The target was Holo, from Actinomycetes: MTQQTTAPIDVIKEWILGKHEDRTDVAADEDLIENRLVDSLSFVEFVFLIEETAGVEIDLDNLDINDVRTLDAIEKRFLAG

The starting antibody Fv, with heavy (HC) and light (LC) chains each numbered sequentially: VH: QVQLQESGPGLVKPSETLSLTCTVSGFSDGFFSSNWVRQAPGKGLEWLGVILERGYTNYNTPFTSRLTISVDTSKNQFSLKLSSVTAADTAVYYCARRAPGEDEHWGQGTLVTVSS VL: EIVLTQSPDFQSVTPKEKVTITCRASQSVGRSLHWYQQKPDQSPKLLIKHVSTLESGIPSRFSGSGSGTDFTLTINSLEAEDAATYYCQQYSLGRVTFGQGTKLEIK

Computed backbone of the complex, before any changes:
């Protein structure tokens, strides 16, 4: 039996840290957009990651950007279950 | 262009473990998800589970106690192990890959027969 | 668990006819509904994603519609090469499920 050892939100956090080798952590309330941890070049991959981790599909036309602006917001909106 | 190929034994005895590997070639940069889907002869498609590049998995509920999906990014491979098989596990097994902004890619499928 | 029920299970069709296949979800899936085509001895092929978006290379005679729980795949002017089994598929709650399939054969 293989058990998940990583919380779903940590999958997203680890992806962010993997793209920013100068960072050692991302605070849960840190603004990912304003701090350029996610930008226009990485946004499509970021949304795909949330979808695959949460097991949902996100409608980009109706997405409130504040729902993905922090790790806390992502967890509350997509991963609370 | 991304290509997927399933490999592994085509015959497995009841109560043993079915083990398959999917080899991915034509690697593209970026994040992706790797899926296993099966189809019993004459039946429909059944999703087994998904693994993300860093090892996070979601399994279809009936399989959570028997299924292990793993990834070896250094070999561009991901694998399936299904324990305690019975004749009901006889199927064509497909691997499939999804990535943002790319078409979905499927292997050709490999038949695994569970028989004494 | 979300169950996808397709109708009909089987249909014998004449070339050039309009063909409609339905998929009903046991609870709302929004627009998270996709259609696959599978020809004999081949792997499944994604035709339409998110209800109505055709994948690259898919002929325009294929179209999809619906929302929530009721979805339709339409083939306008069926061609012989369209004989296949068609599956609807959804992805929600960490799980992928497929409909039971609709087999189209040429008369």
């Amino acid at each position: 039996m293989t058990q998940q050892t990583t919380a779903p939100i940590d999958v997203i956090k680890e992806w962010i840290l993997g793209k920013h080798e100068d960072r050692t952590d991302v605070a849960a309330d840190e603004d990912l957009i304003e701090n350029r941890l996610v930008d226009s070049l990485s946004f499509v991959e970021f949304v795909f990651l949330i979808e695959e981790t949460a097991g949902v599909e996100i409608d980009l036309d109706n997405l409130d950007i504040n729902d993905v602006r922090t790790l806390d917001a992502i967890e509350k909106r997509f991963l609370a279950g | 262009q991304v290509q997927l190929q399933e490999s592994g034994p085509g015959l497995v005895k009841p109560s043993e473990t079915l083990s398959l590997t999917c080899t991915v070639s034509g690697f593209s940069d970026g994040f992706f998800s790797s899926n296993w889907v099966r189809q019993a002869p004459g039946k429909g498609l059944e999703w087994l589970g998904v693994i993300l590049e860093r090892g996070y998995t979601n399994y279809n509920t009936p399989f959570t106690s028997r299924l292990t999906i793993s990834v070896d990014t250094s070999k561009n491979q991901f694998s399936l192990k299904l324990s305690s098989v019975t004749a009901a596990d006889t199927a064509v097994y497909y691997c499939a890959r999804r990535a943002p902004g790319e078409d979905e890619h499927w292997g050709q499928g490999t038949l695994v027969t569970v028989s004494s | 668990e979300i169950v996808l029920t397709q109708s009909p299970d089987f249909q014998s069709v004449t070339p050039k006819e309009k063909v409609t296949i339905t998929c009903r979800a046991s609870q709302s899936v929004g627009r998270s509904l996709h259609w696959y085509q599978q020809k004999p001895d081949q792997s499944p092929k994604l035709l339409i994603k998110h209800v109505s978006t055709l994948e690259s290379g898919i002929p325009s005679r294929f179209s999809g519609s619906g929302s929530g729980t009721d979805f339709t795949l339409t083939i306008n002017s069926l061609e012989a090469e369209d004989a296949a089994t068609y599956y609807c598929q959804q992805y929600s709650l960490g799980r992928v499920t497929f409909g039971q399939g609709t087999k189209l054969e040429i008369k």

All structures and outcomes here are computed predictions, and none has been checked by experiment.

The first step paired LC Tyr91→His with LC Leu93→Thr. The tyrosine had hydrogen-bonded to the backbone of target Glu52 and rested against Gly55 and Glu57, while the leucine shared a backbone hydrogen bond with target Gly55. On this prediction, the pair made binding no different, and the starting design remained the baseline. Both new residues stayed near target Gly55, but both hydrogen bonds vanished. Added packing between LC His50 and target Glu57 may have offset the losses.

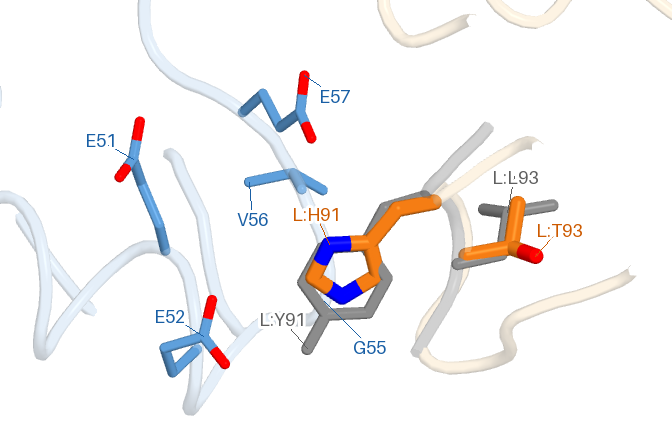
LC Tyr91→His and Leu93→Thr near target Glu52, Gly55 and Glu57, with old side chains gray, new ones orange and target residues blue. In every panel, a dashed line is a polar contact in that particular model; the text goes by what most predictions agree on, which may be fewer bonds.

Next came HC Thr57→Val with LC Tyr91→Arg, replacing that same tyrosine and a threonine that made two hydrogen bonds to target Gln4. Predicted binding improved, and this became the baseline. The binder shifted, leaving the valine without a lasting contact and the arginine just brushing target Ala54 and Gly55. A positive charge plausibly suited a surface carrying Glu52 and Glu57, though this step alone could not separate the two mutations.

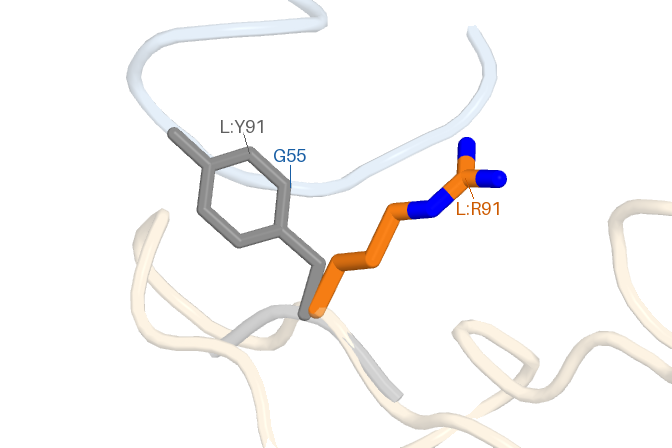
LC Tyr91→Arg beside target Gly55, with the old binder laid onto the new pose.

HC Phe31→Lys was then combined with HC Arg54→Ser. The phenylalanine had lain against target Glu45, Phe48 and Leu49, and the arginine against Trp15 and Gly18. The modelled interface was plausibly less stable, so the baseline stood. Lysine reached target Trp15, Glu45 and Phe48 but missed Leu49, and serine found no steady partner. Either burying a charge among greasy residues or losing the arginine's reach could have been responsible.

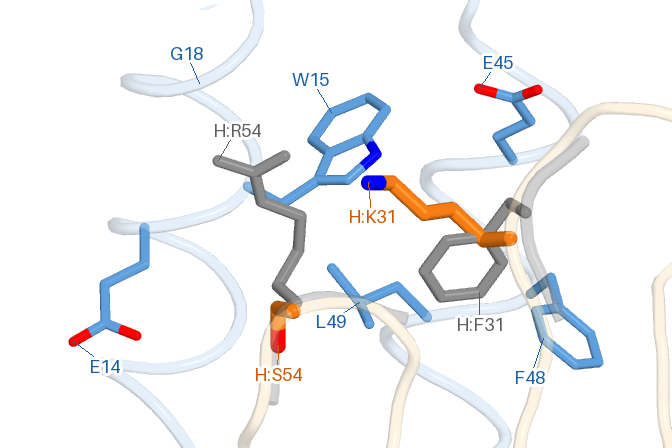
HC Phe31→Lys and Arg54→Ser with target Trp15, Gly18, Glu45, Phe48 and Leu49.

The following step made LC His50→Lys and LC Arg91→Gln. The histidine, in CDR-L2, had sat against target Val56 and Glu57, while the arginine grazed Ala54 and Gly55. The pair was predicted to leave the binder holding far less tightly, and was dropped. Lysine formed a salt bridge with target Glu51 and glutamine a hydrogen bond with Glu52, but the pose moved, and LC Ser32 and LC Leu93 lost their bonds to the target backbone. The new polar contacts apparently did not repay what was given up.

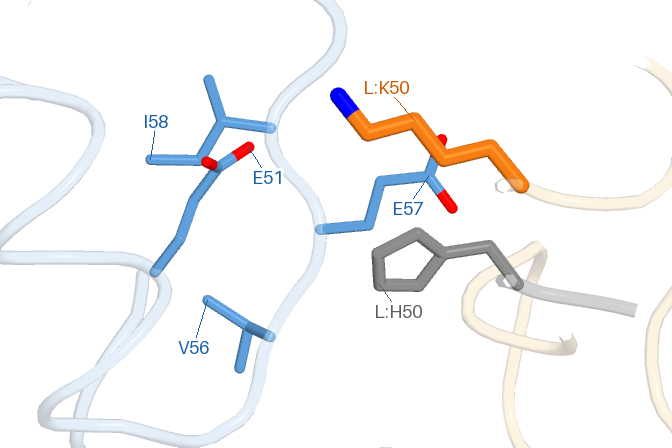
LC His50→Lys among target Glu51, Val56, Glu57 and Ile58.

LC Leu93→Asn was tried alone, at a CDR-L3 position whose backbone now hydrogen-bonded to that of target Ala54. The computed verdict was a loss, and leucine stayed. In the shifted pose, asparagine lacked that bond and only skimmed target Gly55. Threonine had also lost a backbone bond here, suggesting that leucine helped position the loop.

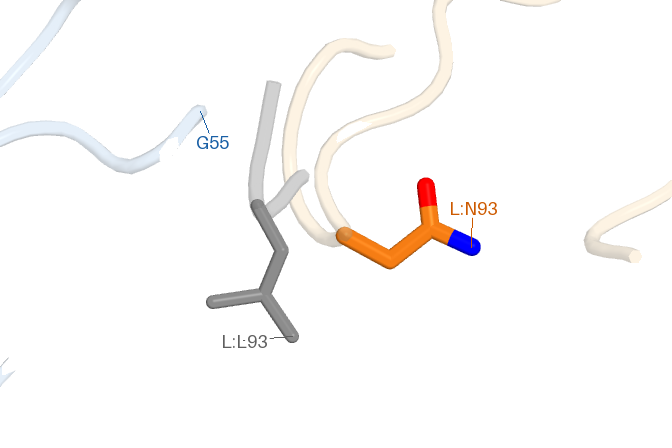
LC Leu93→Asn near target Gly55, with the old binder laid onto the new pose.

Next door, LC Gly94→Trp replaced a glycine that lightly touched the target from Glu52 through Gly55. Against the baseline it was predicted to be better, and it was carried forward. The tryptophan made only a glancing contact with target Ala54, so contacts did not explain the gain. Replacing flexible glycine may have steadied the loop.

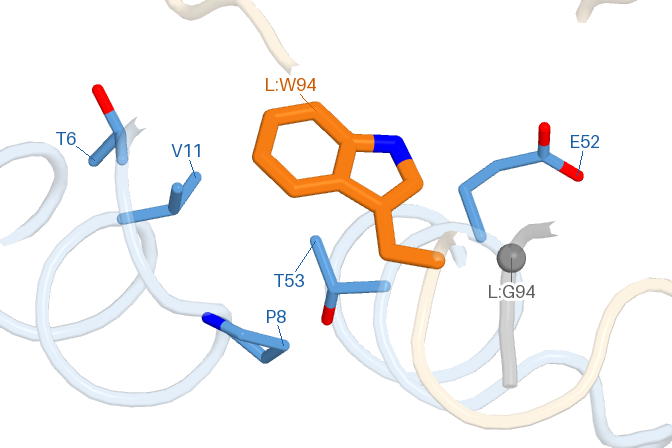
LC Gly94→Trp with target Thr6, Pro8, Val11, Glu52 and Thr53.

LC Arg91→Tyr then restored the starting residue where arginine was barely reaching target Gly55. On this prediction, the reversal weakened binding, so arginine remained. Tyrosine packed against target Glu52 and hydrogen-bonded to it, while the binder moved and HC Ser33 lost its packing there. This single mutation showed that arginine was preferred despite touching less, perhaps because its charge attracted the acidic surface from a distance.

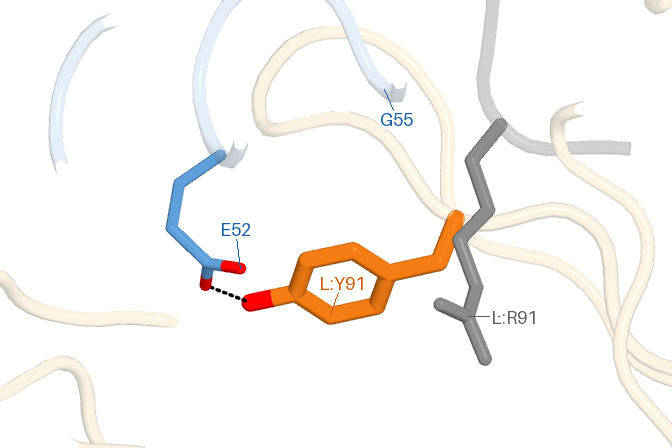
LC Arg91→Tyr beside target Glu52 and Gly55.

In CDR-L1, LC Ser32→Asn changed a serine that had no consistent target contact in this baseline. Predicted binding deteriorated sharply, and the mutation was discarded. Asparagine pressed against target Gly55 and the pose changed. There may have been too little room for a larger side chain so close to the target's loop.

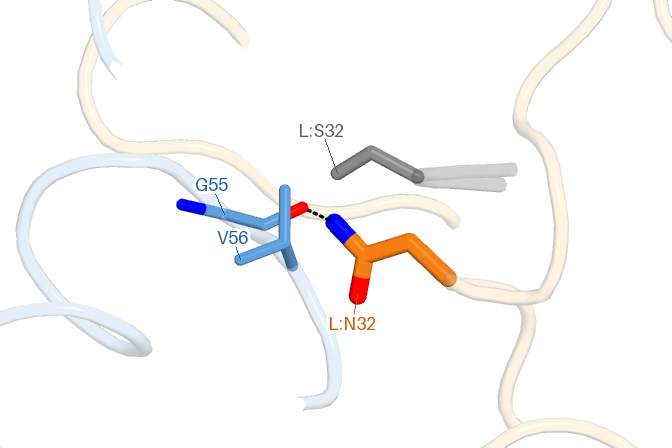
LC Ser32→Asn near target Gly55 and Val56.

LC Trp94→Asn exchanged the tryptophan, with its faint touch on target Ala54, for a smaller polar residue. The modelled interface was plausibly less stable, and tryptophan was kept. Asparagine grazed target Glu52, Thr53 and Ala54. As the binder shifted, HC Phe31 left target Glu45, Phe48 and Leu49, and HC Phe32 took over only the first two. The bulky ring may therefore have helped set the pose of both chains.

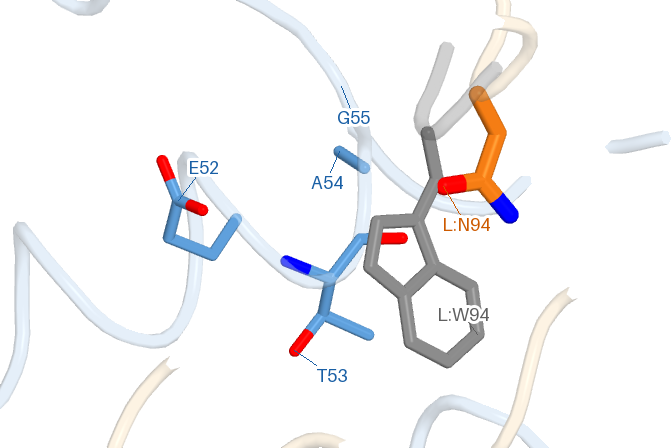
LC Trp94→Asn along target Glu52 to Gly55, with the old binder laid onto the new pose.

Two arginines changed together in HC Arg98→Lys and LC Arg91→Val. The first, in CDR-H3, had formed a salt bridge with target Glu52, and the second had brushed Gly55. The computed verdict was a large loss, leaving the baseline unchanged. Lysine kept the salt bridge and valine settled against target Gly55, so the contacts offered little explanation. Removing the LC charge was a possible cause, as was losing the HC arginine's broad hydrogen-bonding tip.

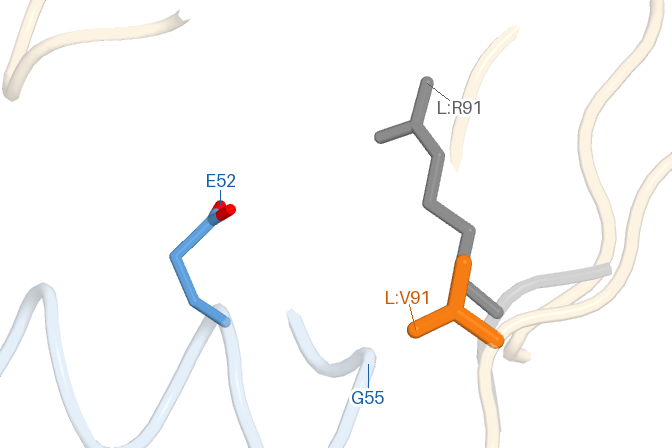
LC Arg91→Val beside target Glu52 and Gly55.

HC Phe31→Ile came with HC Val57→Thr, which restored the original threonine. The phenylalanine had covered target Glu45, Phe48 and Leu49, while the valine hardly reached Gln4. The pair was predicted to be better than the baseline and replaced it. Isoleucine kept the packing and added a backbone hydrogen bond to target Glu45, and threonine recovered both bonds to Gln4. A more compact hydrophobic residue on the helix, the restored polar contacts, or both could have helped.

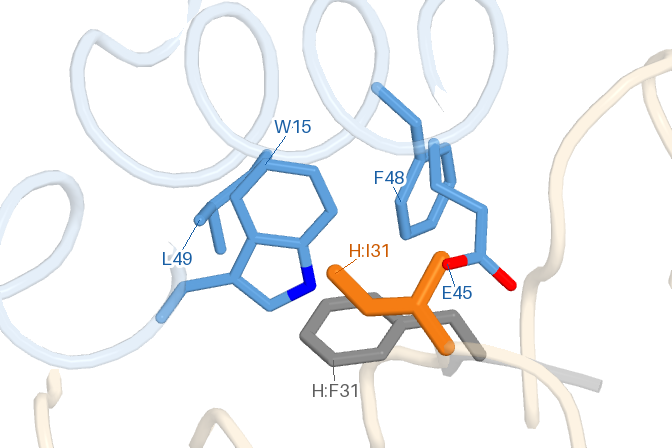
HC Phe31→Ile with target Trp15, Glu45, Phe48 and Leu49.

The next step joined HC Asn58→Tyr to LC Ser92→Thr. The asparagine had hydrogen-bonded to the backbone of target Glu52 and Thr53, and the serine had skimmed Val56 and Glu57. On this prediction, the pair made binding much weaker, and neither mutation was kept. In an altered pose, tyrosine lay against target Val11 without those bonds, and threonine just reached Ala54. HC Ser33 and HC Leu52 also lost their packing on target Glu52, suggesting that added bulk had unseated the binder.

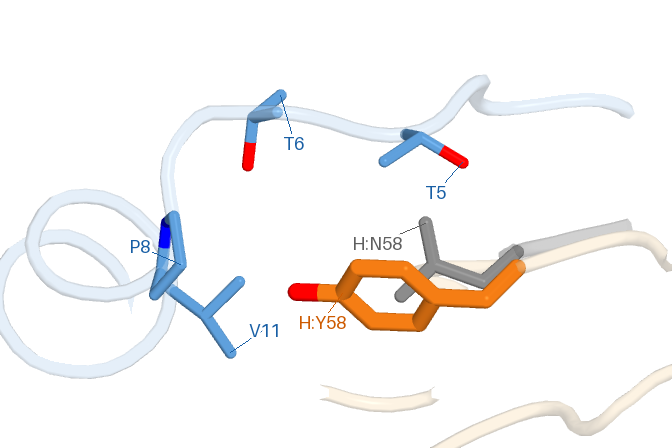
HC Asn58→Tyr near target Thr6, Pro8 and Val11, with the old binder laid onto the new pose.

HC Pro100→Val was tested alongside LC Arg91→Tyr. The proline had rested on target Val44 and Phe48, and in this baseline the arginine held target Glu57 through packing, a backbone hydrogen bond and a salt bridge. Predicted binding deteriorated greatly, so the baseline stood. The binder moved, valine kept only target Phe48, and tyrosine leaned on Gly55 instead of Glu57. The lost salt bridge fitted the earlier preference for arginine, though the proline's share was unknown.

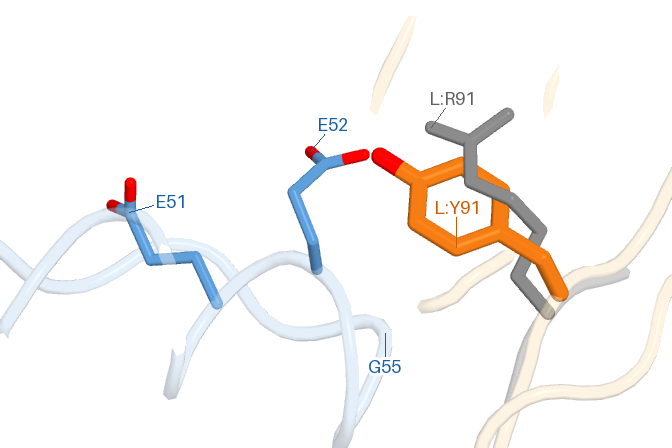
LC Arg91→Tyr near target Glu51, Glu52 and Gly55, with the old binder laid onto the new pose.

In CDR-H2, HC Gly55→Arg replaced a glycine with no lasting target contact. The mutation was predicted to leave the binder holding more tightly, and it entered the baseline. Arginine found no steady partner either, but the pose changed. HC Leu52 gained target Phe48 and Leu49, HC Tyr56 traded Pro8 and Thr53 for Glu14, and HC Ile31 lost its bond to Glu45. The benefit seemed indirect, perhaps from a loop shape that allowed better hydrophobic packing.

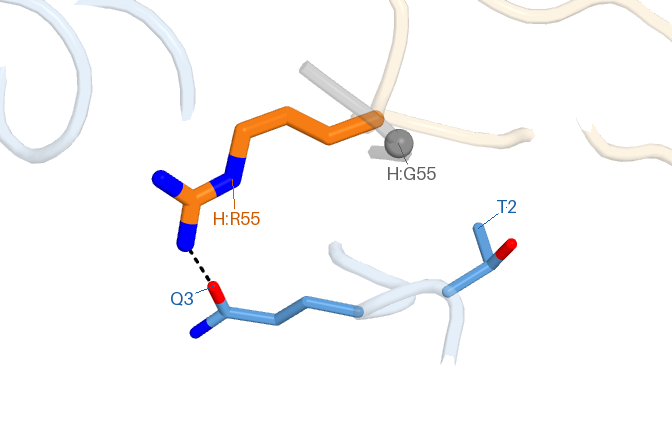
HC Gly55→Arg with target Thr2 and Gln3, with the old binder laid onto the new pose.

HC Pro100→Gln revisited the proline lying on target Val44 and Phe48. The modelled interface was plausibly as stable as before, and proline stayed. Glutamine covered the same two residues, presumably using the nonpolar stretch of its side chain, so the proline ring did not appear essential.

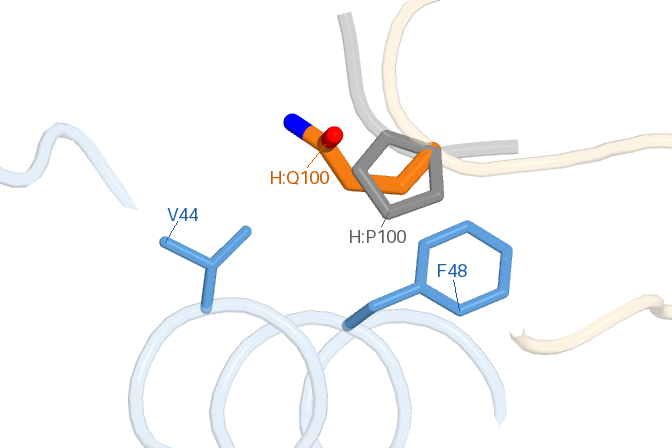
HC Pro100→Gln against target Val44 and Phe48.

HC Phe32→Thr was paired with HC Asn58→Ser. The phenylalanine had only grazed target Phe48, and the asparagine now rested on Thr6. The binder was expected to hold about as tightly, so the baseline was retained. Threonine still grazed target Phe48, serine brushed Thr5, and HC Thr57 and HC Tyr59 gained backbone hydrogen bonds to target Thr6 and Thr5, respectively. Those bonds may have balanced the reduced packing.

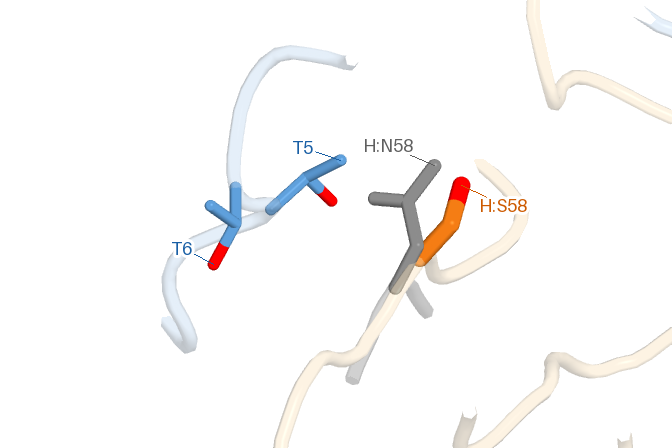
HC Asn58→Ser beside target Thr5 and Thr6.

HC Phe32→Trp put a larger ring at that same marginal contact with target Phe48. The computed verdict was neutral, and phenylalanine remained. Tryptophan touched the target just as lightly. With both smaller and larger residues tolerated, this position probably lay at the rim of the interface.

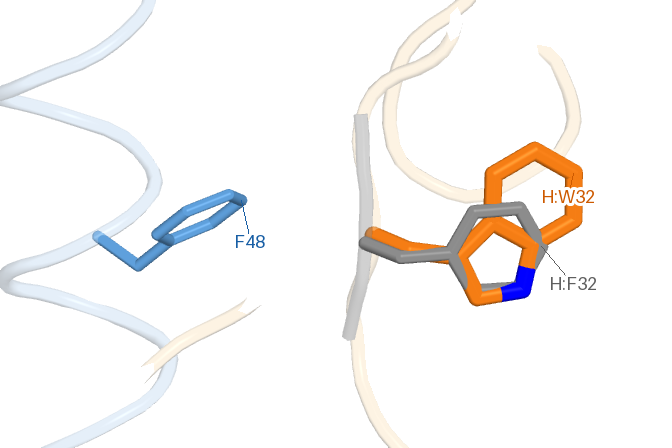
HC Phe32→Trp near target Phe48.

Another step combined HC Ala99→Ile with LC His50→Tyr. The alanine had barely met target Phe48, while the histidine sat against Val56 and Glu57. The pair was predicted to be equivalent to the baseline and was not adopted. Isoleucine remained peripheral, and tyrosine kept the packing while adding a hydrogen bond to the backbone of target Val56. HC Pro100 lost target Val44, however, so gains and losses may have cancelled.

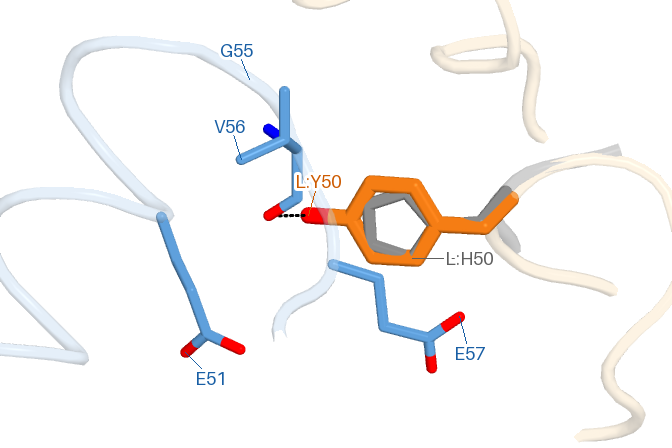
LC His50→Tyr among target Glu51, Gly55, Val56 and Glu57.

The best design of the series carried HC Phe31→Ile, HC Gly55→Arg, LC Tyr91→Arg and LC Gly94→Trp. It was predicted to bind far better than the start, with a confidently modelled interface: VH: QVQLQESGPGLVKPSETLSLTCTVSGFSDGIFSSNWVRQAPGKGLEWLGVILERRYTNYNTPFTSRLTISVDTSKNQFSLKLSSVTAADTAVYYCARRAPGEDEHWGQGTLVTVSS VL: EIVLTQSPDFQSVTPKEKVTITCRASQSVGRSLHWYQQKPDQSPKLLIKHVSTLESGIPSRFSGSGSGTDFTLTINSLEAEDAATYYCQQRSLWRVTFGQGTKLEIK

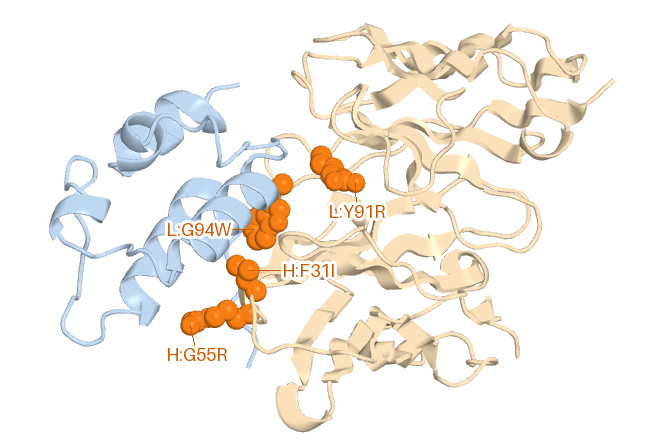
The whole final complex, with the target pale blue, the binder pale orange and side chains that differ from the start as orange spheres.

Overall, the predictions favored a binder that covered the target helix from Val44 to Leu49 with nonpolar surface and met Glu52 with polar partners. HC Ile31, Leu52 and Pro100 supplied the cover, although glutamine served equally well at HC position 100. HC Arg98 formed the salt bridge to target Glu52, and HC Ser33 added a hydrogen bond. HC Tyr56 extended the interface to a second target helix, at Val11, Glu14 and Trp15.

Along target Thr53 to Glu57, the favored design relied on hydrogen bonds to the backbone, made by a small LC Ser32 and hydrophobic LC Leu93 and Trp94, with LC His50 packing alongside. In the final pose, the tryptophan also lay against target Thr6, Val11 and Thr53. Arginine was preferred at LC position 91 and HC position 55, although neither held a steady contact in that pose.

The predictions argued against asparagine at LC positions 32, 93 and 94, and against giving up LC Arg91. Lysine at HC positions 31 and 98 or LC position 50, tyrosine at HC position 58 and valine at HC position 100 were suspect too, but were seen only in paired mutations. An extra hydrogen bond or salt bridge was no guarantee of better predicted binding, particularly when the rest of the binder moved.